Client: The target is a DUF5675 domain-containing protein from Bacteroidota: MRLLIERMTDDTKQTIGRMFVLDEEDFSTHDCPVLELPWKENKRRVSCIPVGKYQVIKHRSRTFGNCFWVLDVPGRSEILIHKGNYHSNTLGCILPGIDLSDINQDGYVDVTASGDQMKKLLDLLPKKFELEIINGYAIQWNSKQE

The starting design is an 86-residue minibinder: NKEEEQEVLDLLQKYVSSNGRKSELKRKLQELIDRFPNSALLILHAMYLYFVREKRSNKYSRREKRRIEQVLEVLGEVYNEWIKRR

Modelled complex:
């Protein structure tokens, strides 16, 4: 079991993508929408993290409860996969949800029921696993750390 | 609107199972999205999420997965053109 995040869009305000729980043959056994900050050169508090592969462990946050900790992110500390419905709930962390809210205006897209999605992911994933983050076809930024 | 979304979905699904050209898909998608200006952004996001999910399923052949990737490429191009307000 491993995670894959495919980033779908980055409109300079937020990044929307899809997170997949993958088996050994790379088939999805579970998937959900995911919300991140936009790519801002990996700057702390304002950017999503670079594309690439990371080791992830189960963790308990004082603020967010049971979550995942993304290890060894260059230039960053305490990057979590945790509950939160809005991009403003994160300083570069990864927010999975059940669904997206309506995307019909000049505002922000939200995820719904992030706590319920976190519960599902914690039940499905082992104590330690790999996360891969890739850019989808609408992403025009190079989000690799150089 | 669900009817508008279904029209776009039907176009994209038909491409996956056909031998149609990617350039023709893009032209047809652009024409459809231009008919739904108030829904365009929502429809493009919904279609992208749908096909990213479909790409990772185990119900498609390798050929069909490559055509799904072409759908995603076209969706990305149309999305980027839309947000520039072309």
């Amino acid at each position: 079991m491993r995670l894959l995040i495919e980033r779908m869009t980055d409109d300079t305000k937020q990044t929307i993508g899809r997170m997949f729980v993958l088996d050994e043959e790379d088939f999805s056994t579970h998937d959900c929408p995911v919300l991140e900050l936009p790519w801002k050169e990996n700057k702390r508090r304002v950017s999503c993290i670079p594309v690439g592969k990371y080791q992830v462990i189960k963790h308990r946050s004082r603020t967010f409860g049971n979550c995942f900790w993304v290890l060894d992110v260059p230039g960053r500390s305490e990057i979590l996969i945790h509950k939160g419905n809005y991009h403003s709930n994160t300083l570069g962390c990864i927010l999975p949800g059940i669904d997206l809210s309506d995307i019909n205006q000049d505002g922000y897209v939200d995820v719904t029921a992030s706590g319920d999605q976190m519960k599902k992911l914690l039940d499905l994933l082992p104590k330690k696993f790999e996360l891969e983050i890739i850019n989808g076809y609408a992403i025009q930024w190079n989000s690799k750390q150089e | 609107n669900k009817e508008e979304e279904q029209e776009v979905l039907d176009l994209l699904q038909k491409y996956v199972s056909s031998n149609g050209r990617k350039s023709e898909l893009k032209r047809k998608l652009q024409e459809l999205i231009d008919r739904f200006p108030n829904s365009a952004l929502l429809i493009l996001h919904a279609m992208y999420l749908y096909f990213v999910r479909e790409k990772r399923s185990n119900k498609y052949s390798r050929r069909e997965k490559r055509r799904i990737e072409q759908v995603l490429e076209v969706l990305g191009e149309v999305y980027n053109e839309w947000i520039k307000r072309r």

How does it sit?

Consultant: Every structure and outcome here is a computational prediction, judged at the interface rather than measured. Binder helix 3 lies across the target's strands. Its Leu42 and His45 meet target Ile103, its Tyr48 and Leu49 cover target Met8, and its Val52 and Arg56 reach target Phe20. Salt bridges join binder Arg53 to target Asp31, and binder Lys55 and Arg56 to target Glu6. Helix 4 rests against target Thr9, Tyr137 and Ala138. This is our initial baseline.

Client: In helix 3, Leu49 touches target Met8, Arg18 and Leu100, while loop residue Asn58 meets target Phe27. How should L49F/N58I compare with the baseline?

Consultant: Binding is likely improved, and this variant becomes the baseline. Phe49 keeps target Met8 and Arg18 and trades Leu100 for Pro33, while Ile58 only grazes target Phe27. Binder Tyr48 and Glu69 gain contacts with target Tyr137, which may help, but neither mutation can be credited alone.

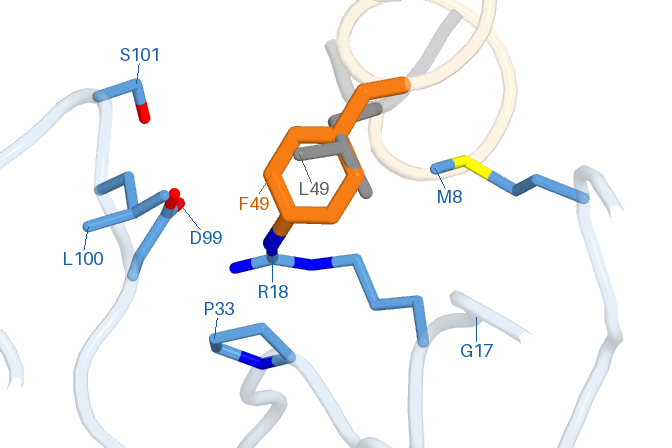
L49F near target Met8, Arg18 and Pro33, with the old side chain gray, the new one orange and target residues blue. Throughout, dashed lines are the polar contacts of just the one model drawn; the text follows the consensus of the predictions, so the two can differ.

Client: Arg53 pairs with target Asp31, Arg56 with target Glu6, and helix 4's Glu69 hydrogen-bonds to target Tyr137. Is binding better after R53Y/R56K/E69D, or not?

Consultant: No, it's predicted to be far worse. The variant has no reliable placement, so its contacts are unknown. Disturbing both salt bridges together is a plausible cause.

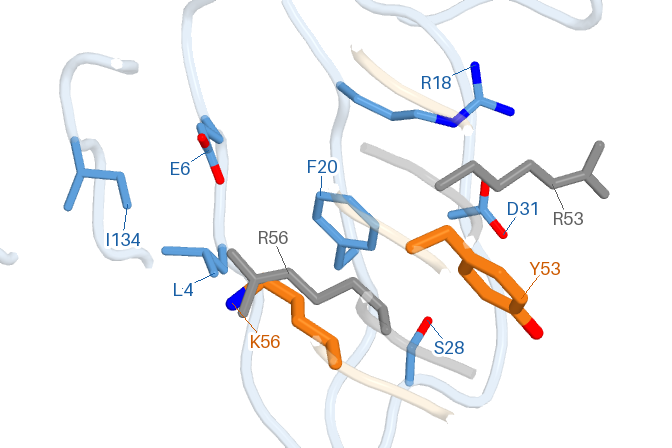
R56K and R53Y near target Glu6, Phe20 and Asp31.

Client: Phe49 lies on target Met8, Arg18 and Pro33, Lys55 pairs with target Glu6, and Glu69 bonds to target Tyr137. Is F49W/K55H/E69A enhancing, neutral or detrimental?

Consultant: Strongly detrimental, as modelled. Trp49 reaches target Glu6 and Gly17, the binder shifts, and its His45 leaves target Thr9. His55 and Ala69 lose their predecessors' polar bonds. Those losses, or tryptophan's bulk, could be responsible.

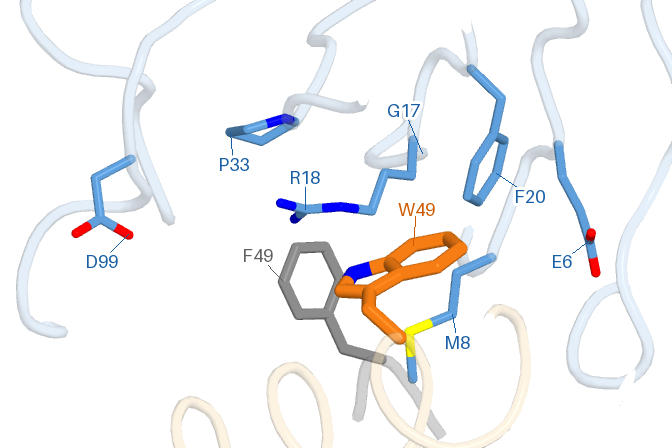
F49W near target Glu6, Met8, Gly17 and Arg18.

Client: What does F49V/N80Q do? It replaces that same Phe49, plus helix 4's Asn80, which hydrogen-bonds to target Gln140 and the Ala138 backbone.

Consultant: It strengthens predicted binding, and both mutations carry forward. Val49 retains target Met8 and Arg18. Gln80 keeps the backbone bond and reaches target Trp141 and Asn142. The binder shifts, with its Asn38 bonding to target Asn104 and its Lys55 switching from target Glu6 to Tyr137. A smaller side chain over the strands and a longer one at 80 may seat the helices better.

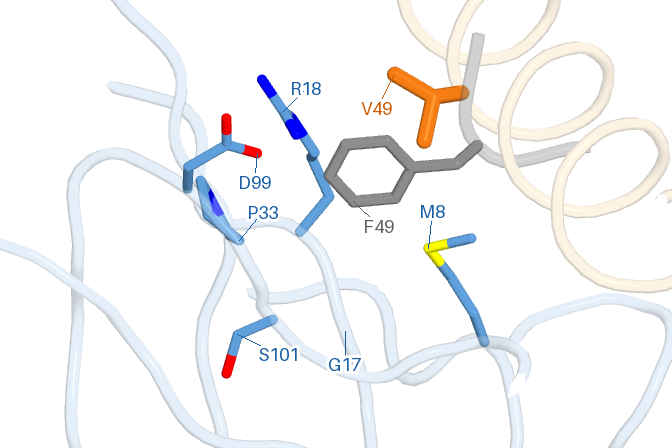
F49V near target Met8 and Arg18.

Client: Helix 3's Leu41 brushes target Ile103 and Asn104, and helix 4's Gly76 just reaches target Ala138. Before I order L41Y/G76A, does it hurt binding?

Consultant: Yes, predicted binding suffers badly. Tyr41 finds no lasting partner, Ala76 presses on target Tyr137 and Ala138, and binder Leu42 and His45 lose target Ile103. The added methyl may wedge the surfaces apart, though its effect isn't isolated.

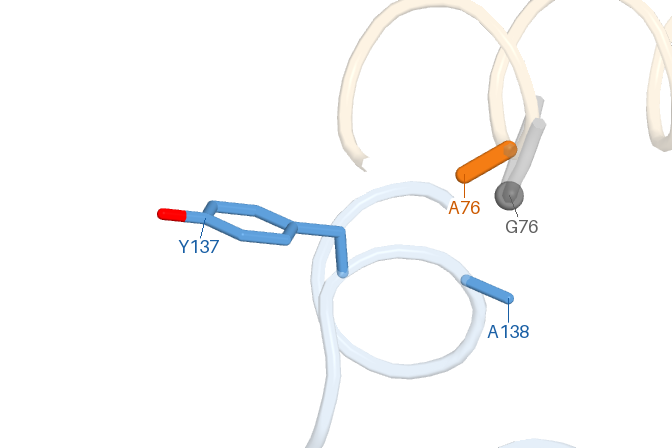
G76A near target Tyr137 and Ala138.

Client: What happens to affinity with L41Y/Y50E? Leu41 has those same light contacts, and Tyr50, also in helix 3, has no consistent target partner.

Consultant: Computed affinity falls sharply. Tyr41 skims target Thr9 and Ile103, Glu50 stays off the target, and binder Arg56 loses its backbone bond to target Ser28. Tyr50 might support the binder's own fold, but the mutated residues' contacts don't explain the drop.

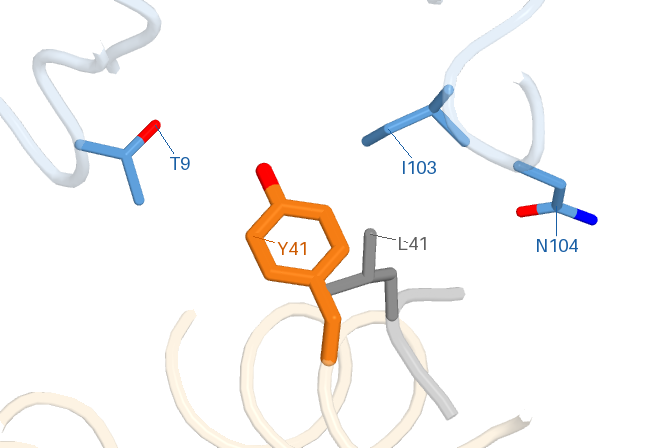
L41Y near target Thr9, Ile103 and Asn104.

Client: Loop residue Phe36 is off the interface, while Tyr48 touches target Met8 and Tyr137, bonding to the latter's backbone. What should I expect from F36N/Y48L?

Consultant: Binding is likely comparable, so the baseline stays. Leu48 only brushes target Met8, Thr9 and Ala138, while binder Lys55 regains target Glu6. Tyr48's hydrogen bond appears dispensable here.

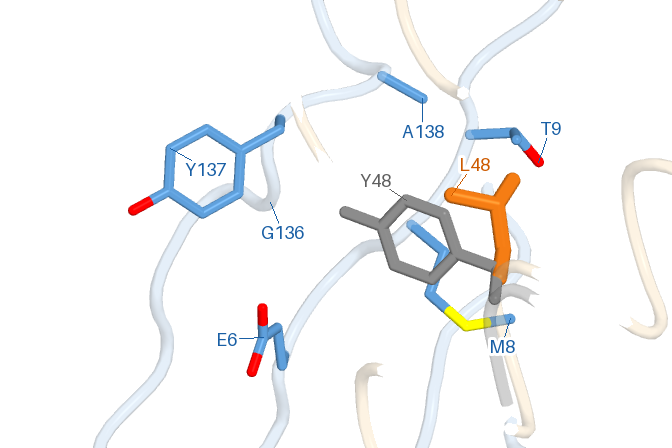
Y48L near target Met8, Tyr137 and Ala138.

Client: Y48N/K84Y replaces that tyrosine too, along with helix 4's Lys84, which hydrogen-bonds to target Asn142. Is binding better?

Consultant: No, it's modelled as worse. Asn48 keeps only target Met8, and Tyr84 makes no stable contact. A small polar residue may suit methionine less well than leucine or tyrosine does, and losing Lys84's bond may add to the cost.

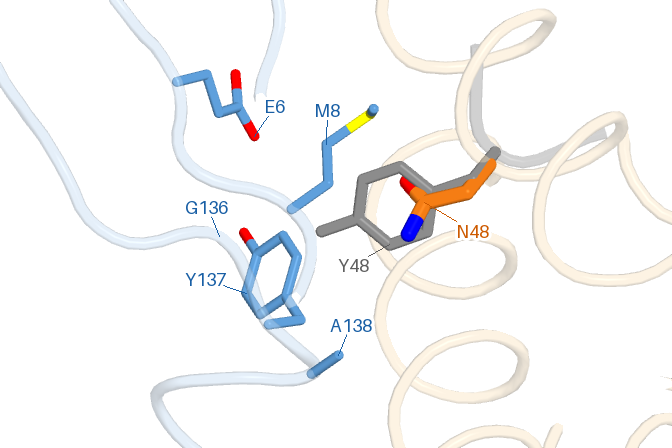
Y48N near target Met8 and Tyr137.

Client: Arg53 pairs with target Asp31 but sits near the like-charged target Arg18. Helix 4's Glu73 leans on target Tyr137. How would you classify R53L/E73K?

Consultant: Highly detrimental to predicted affinity. Leu53 touches target Phe20 and Asp31 without a salt bridge, Lys73 still meets target Tyr137, and binder His45 loses target Ile103. Either the missing bridge or the charge reversal could matter.

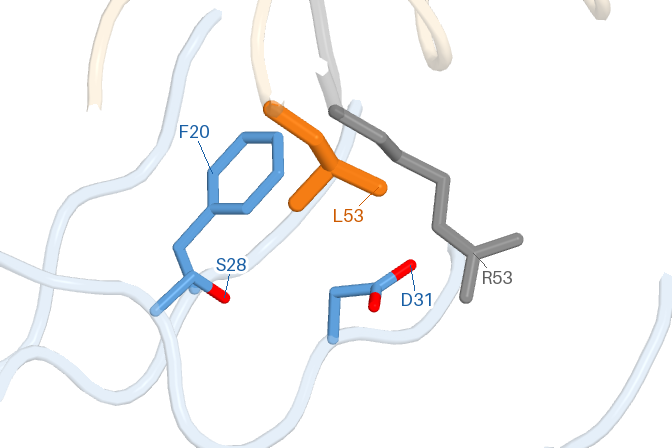
R53L near target Phe20 and Asp31.

Client: Leu42 rests on target Ile103 and Asn104. In helix 4, Glu77 meets target Trp141 and Ile83 grazes target Asp11. What does L42F/E77L/I83T do?

Consultant: It's expected to weaken binding. None of the new side chains holds a contact, the binder shifts, and its His45 leaves target Ile103. Perhaps a rigid ring fits that loop less well than leucine.

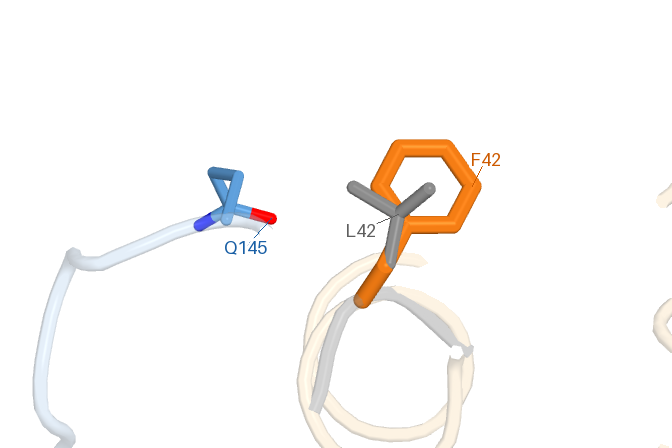
L42F with target Gln145, the old binder laid onto the new pose.

Client: Also in helix 4, Leu72 sits against target Tyr137 and Tyr79 against target Thr9. Before L72F/Y79Q goes on the order sheet, does it hurt?

Consultant: Yes, severely, according to the prediction. No dependable pose emerges. Crowding at 72 or losing the aromatic surface at 79 might unseat the helix, but there are no contacts to confirm either.

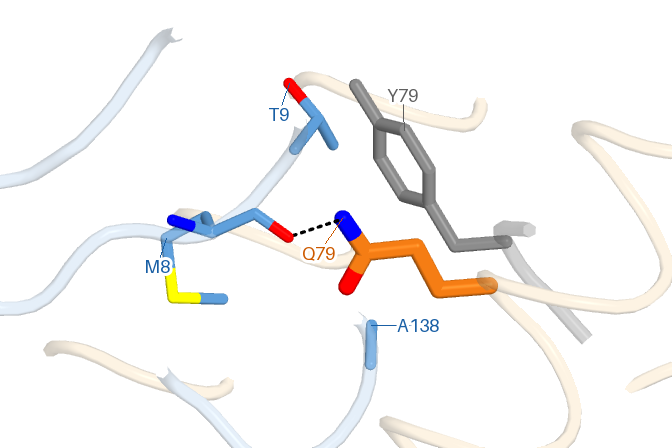
Y79Q near target Met8, Thr9 and Ala138.

Client: Glu69 now only skims target Tyr137, and Glu77 lies against target Trp141. What happens to affinity with E69K/E77D?

Consultant: Predicted affinity falls steeply. Lys69 remains marginal, the shorter Asp77 loses target Trp141, and binder Leu42 and His45 leave target Ile103. As with E73K, a glutamate near target Tyr137 becomes lysine, so positive charge there may be unwelcome, though neither mutation appears alone.

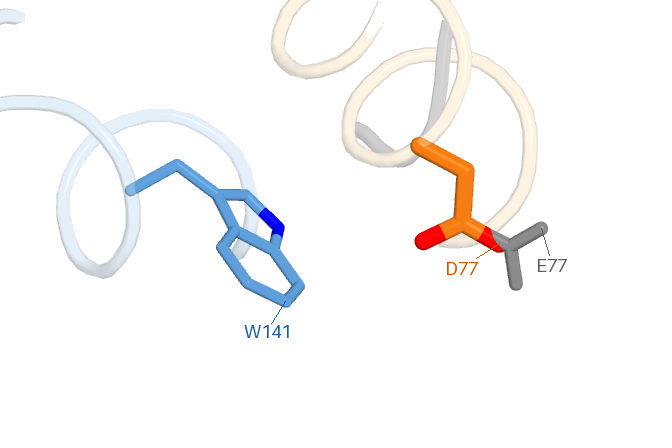
E77D with target Trp141, the old binder laid onto the new pose.

Client: Leu41 lightly contacts target Ile103 and Asn104, Tyr48 covers target Met8, and both Tyr48 and Lys55 hydrogen-bond to target Tyr137. How should L41Y/Y48L/K55L compare?

Consultant: Binding is likely improved, making this the baseline. Tyr41 settles on target Ile103 and Leu48 on target Ala138, while Leu55 has no regular partner. Binder Arg53 gains target Phe20, and binder Tyr79 gains target Ala138. Earlier variants carrying L41Y or Y48L bring no predicted gain, so the benefit may come from K55L or from the combination.

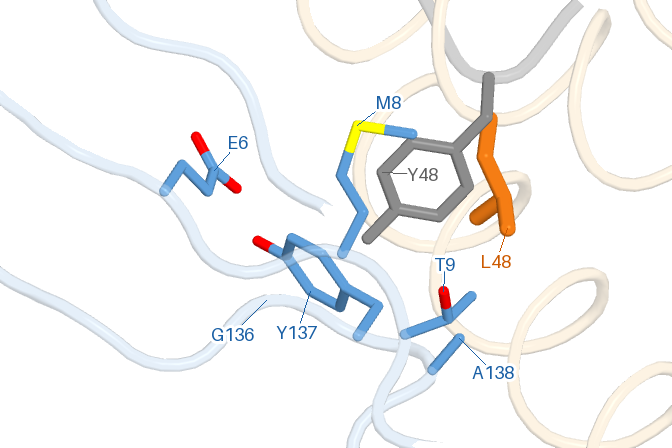
Y48L near target Met8, Thr9 and Ala138.

Client: Arg53 still pairs with target Asp31, while Gln80 touches target Gln140 and bonds to the target's Ala138 backbone. Is binding better after R53E/Q80W?

Consultant: No, it's computed to be much worse, with no trustworthy pose. Glu53 would probably repel target Asp31, and tryptophan may be too bulky to reproduce glutamine's bond.

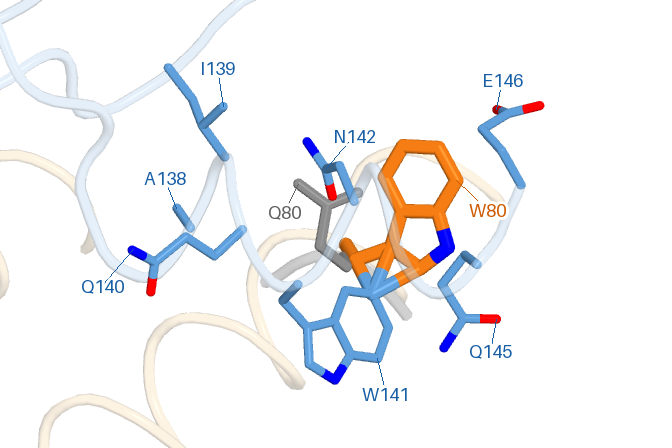
Q80W near target Ala138, Gln140 and Trp141.

Client: Besides that salt bridge, Arg53 touches target Phe20 and lies close to target Arg18. Ile83 only brushes target Asp11. Is R53V/I83K enhancing, neutral or detrimental?

Consultant: Enhancing, as predicted, and both mutations are kept. Val53 contacts target Phe20 and Asp31 without putting positive charge beside Arg18. Lys83 forms a salt bridge with target Asp10 and bonds to its backbone, while binder Tyr41 and His45 gain hydrogen bonds to target Thr9. These gains may outweigh the lost bridge, which suggests its loss alone doesn't explain the R53L/E73K result.

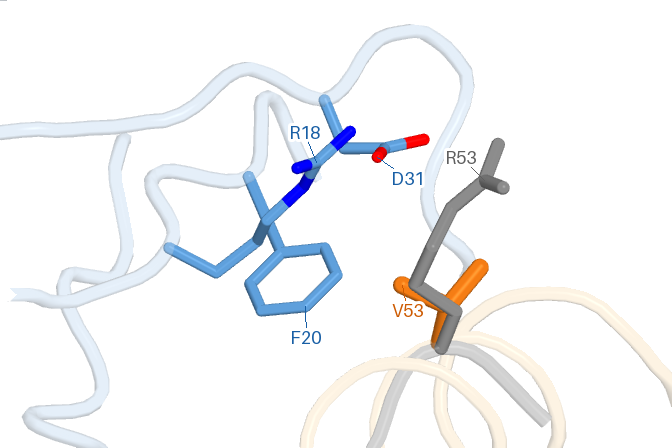
R53V near target Arg18, Phe20 and Asp31.

Client: Asn38, early in helix 3, now has no firm contact. His45 touches target Met8, Thr9, Ile16 and Ile103. What does N38P/H45V do?

Consultant: It greatly weakens modelled binding. Val45 hardly reaches target Thr9, binder Tyr41 loses its hold on that threonine, and Pro38 stays off the target. Valine lacks histidine's reach and hydrogen bonding, the likely cause, though proline could also alter the helix.

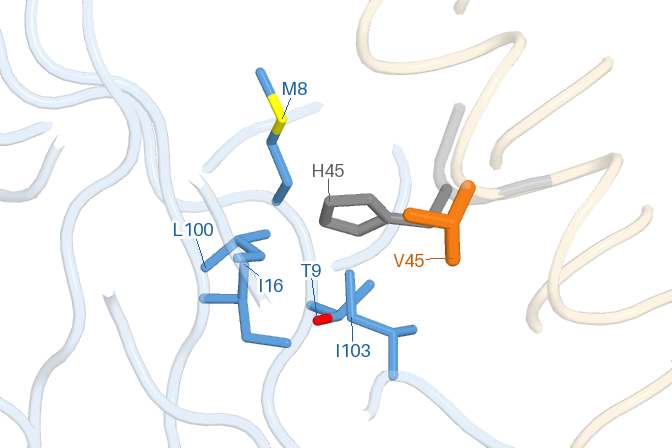
H45V near target Met8, Thr9, Ile16 and Ile103.

Client: Which design is best overall?

Consultant: The one carrying L41Y/Y48L/L49V/R53V/K55L/N58I/N80Q/I83K relative to the start. It is predicted to bind far better, with a confidently modelled interface: NKEEEQEVLDLLQKYVSSNGRKSELKRKLQELIDRFPNSAYLILHAMLVYFVVELRSIKYSRREKRRIEQVLEVLGEVYQEWKKRR

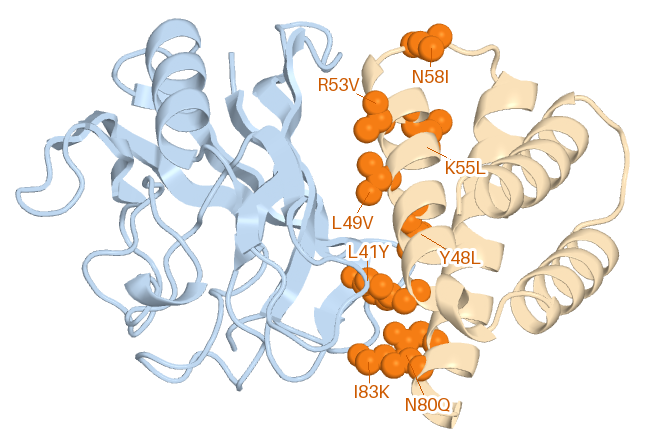
The final complex, with the target pale blue, the binder pale orange and side chains that differ from the start as orange spheres.

Client: So what does this target want from a binder?

Consultant: The predictions favor compact nonpolar side chains over the strands, with binder Val49, Val52 and Val53 covering target Met8, Arg18 and Phe20. Polar anchors flank them. Binder Tyr41 and His45 hydrogen-bond to target Thr9 and join binder Leu42 against target Ile103, while binder Arg56 pairs with target Glu6 and lies across target Leu4 and Phe20.

On helix 4, they favor Leu72 and Glu73 against target Tyr137, an aromatic Tyr79 over target Thr9, Gln80's amide at the target's Ala138 backbone, and a positive Lys83 beside target Asp10.

Because the mutations come in groups, the cautions are tentative. The predictions lean against tryptophan at binder positions 49 or 80, negative charge at 53, lysine at 69 or 73, extra bulk at 42, 72 or 76, and giving up the rings of His45 or Tyr79.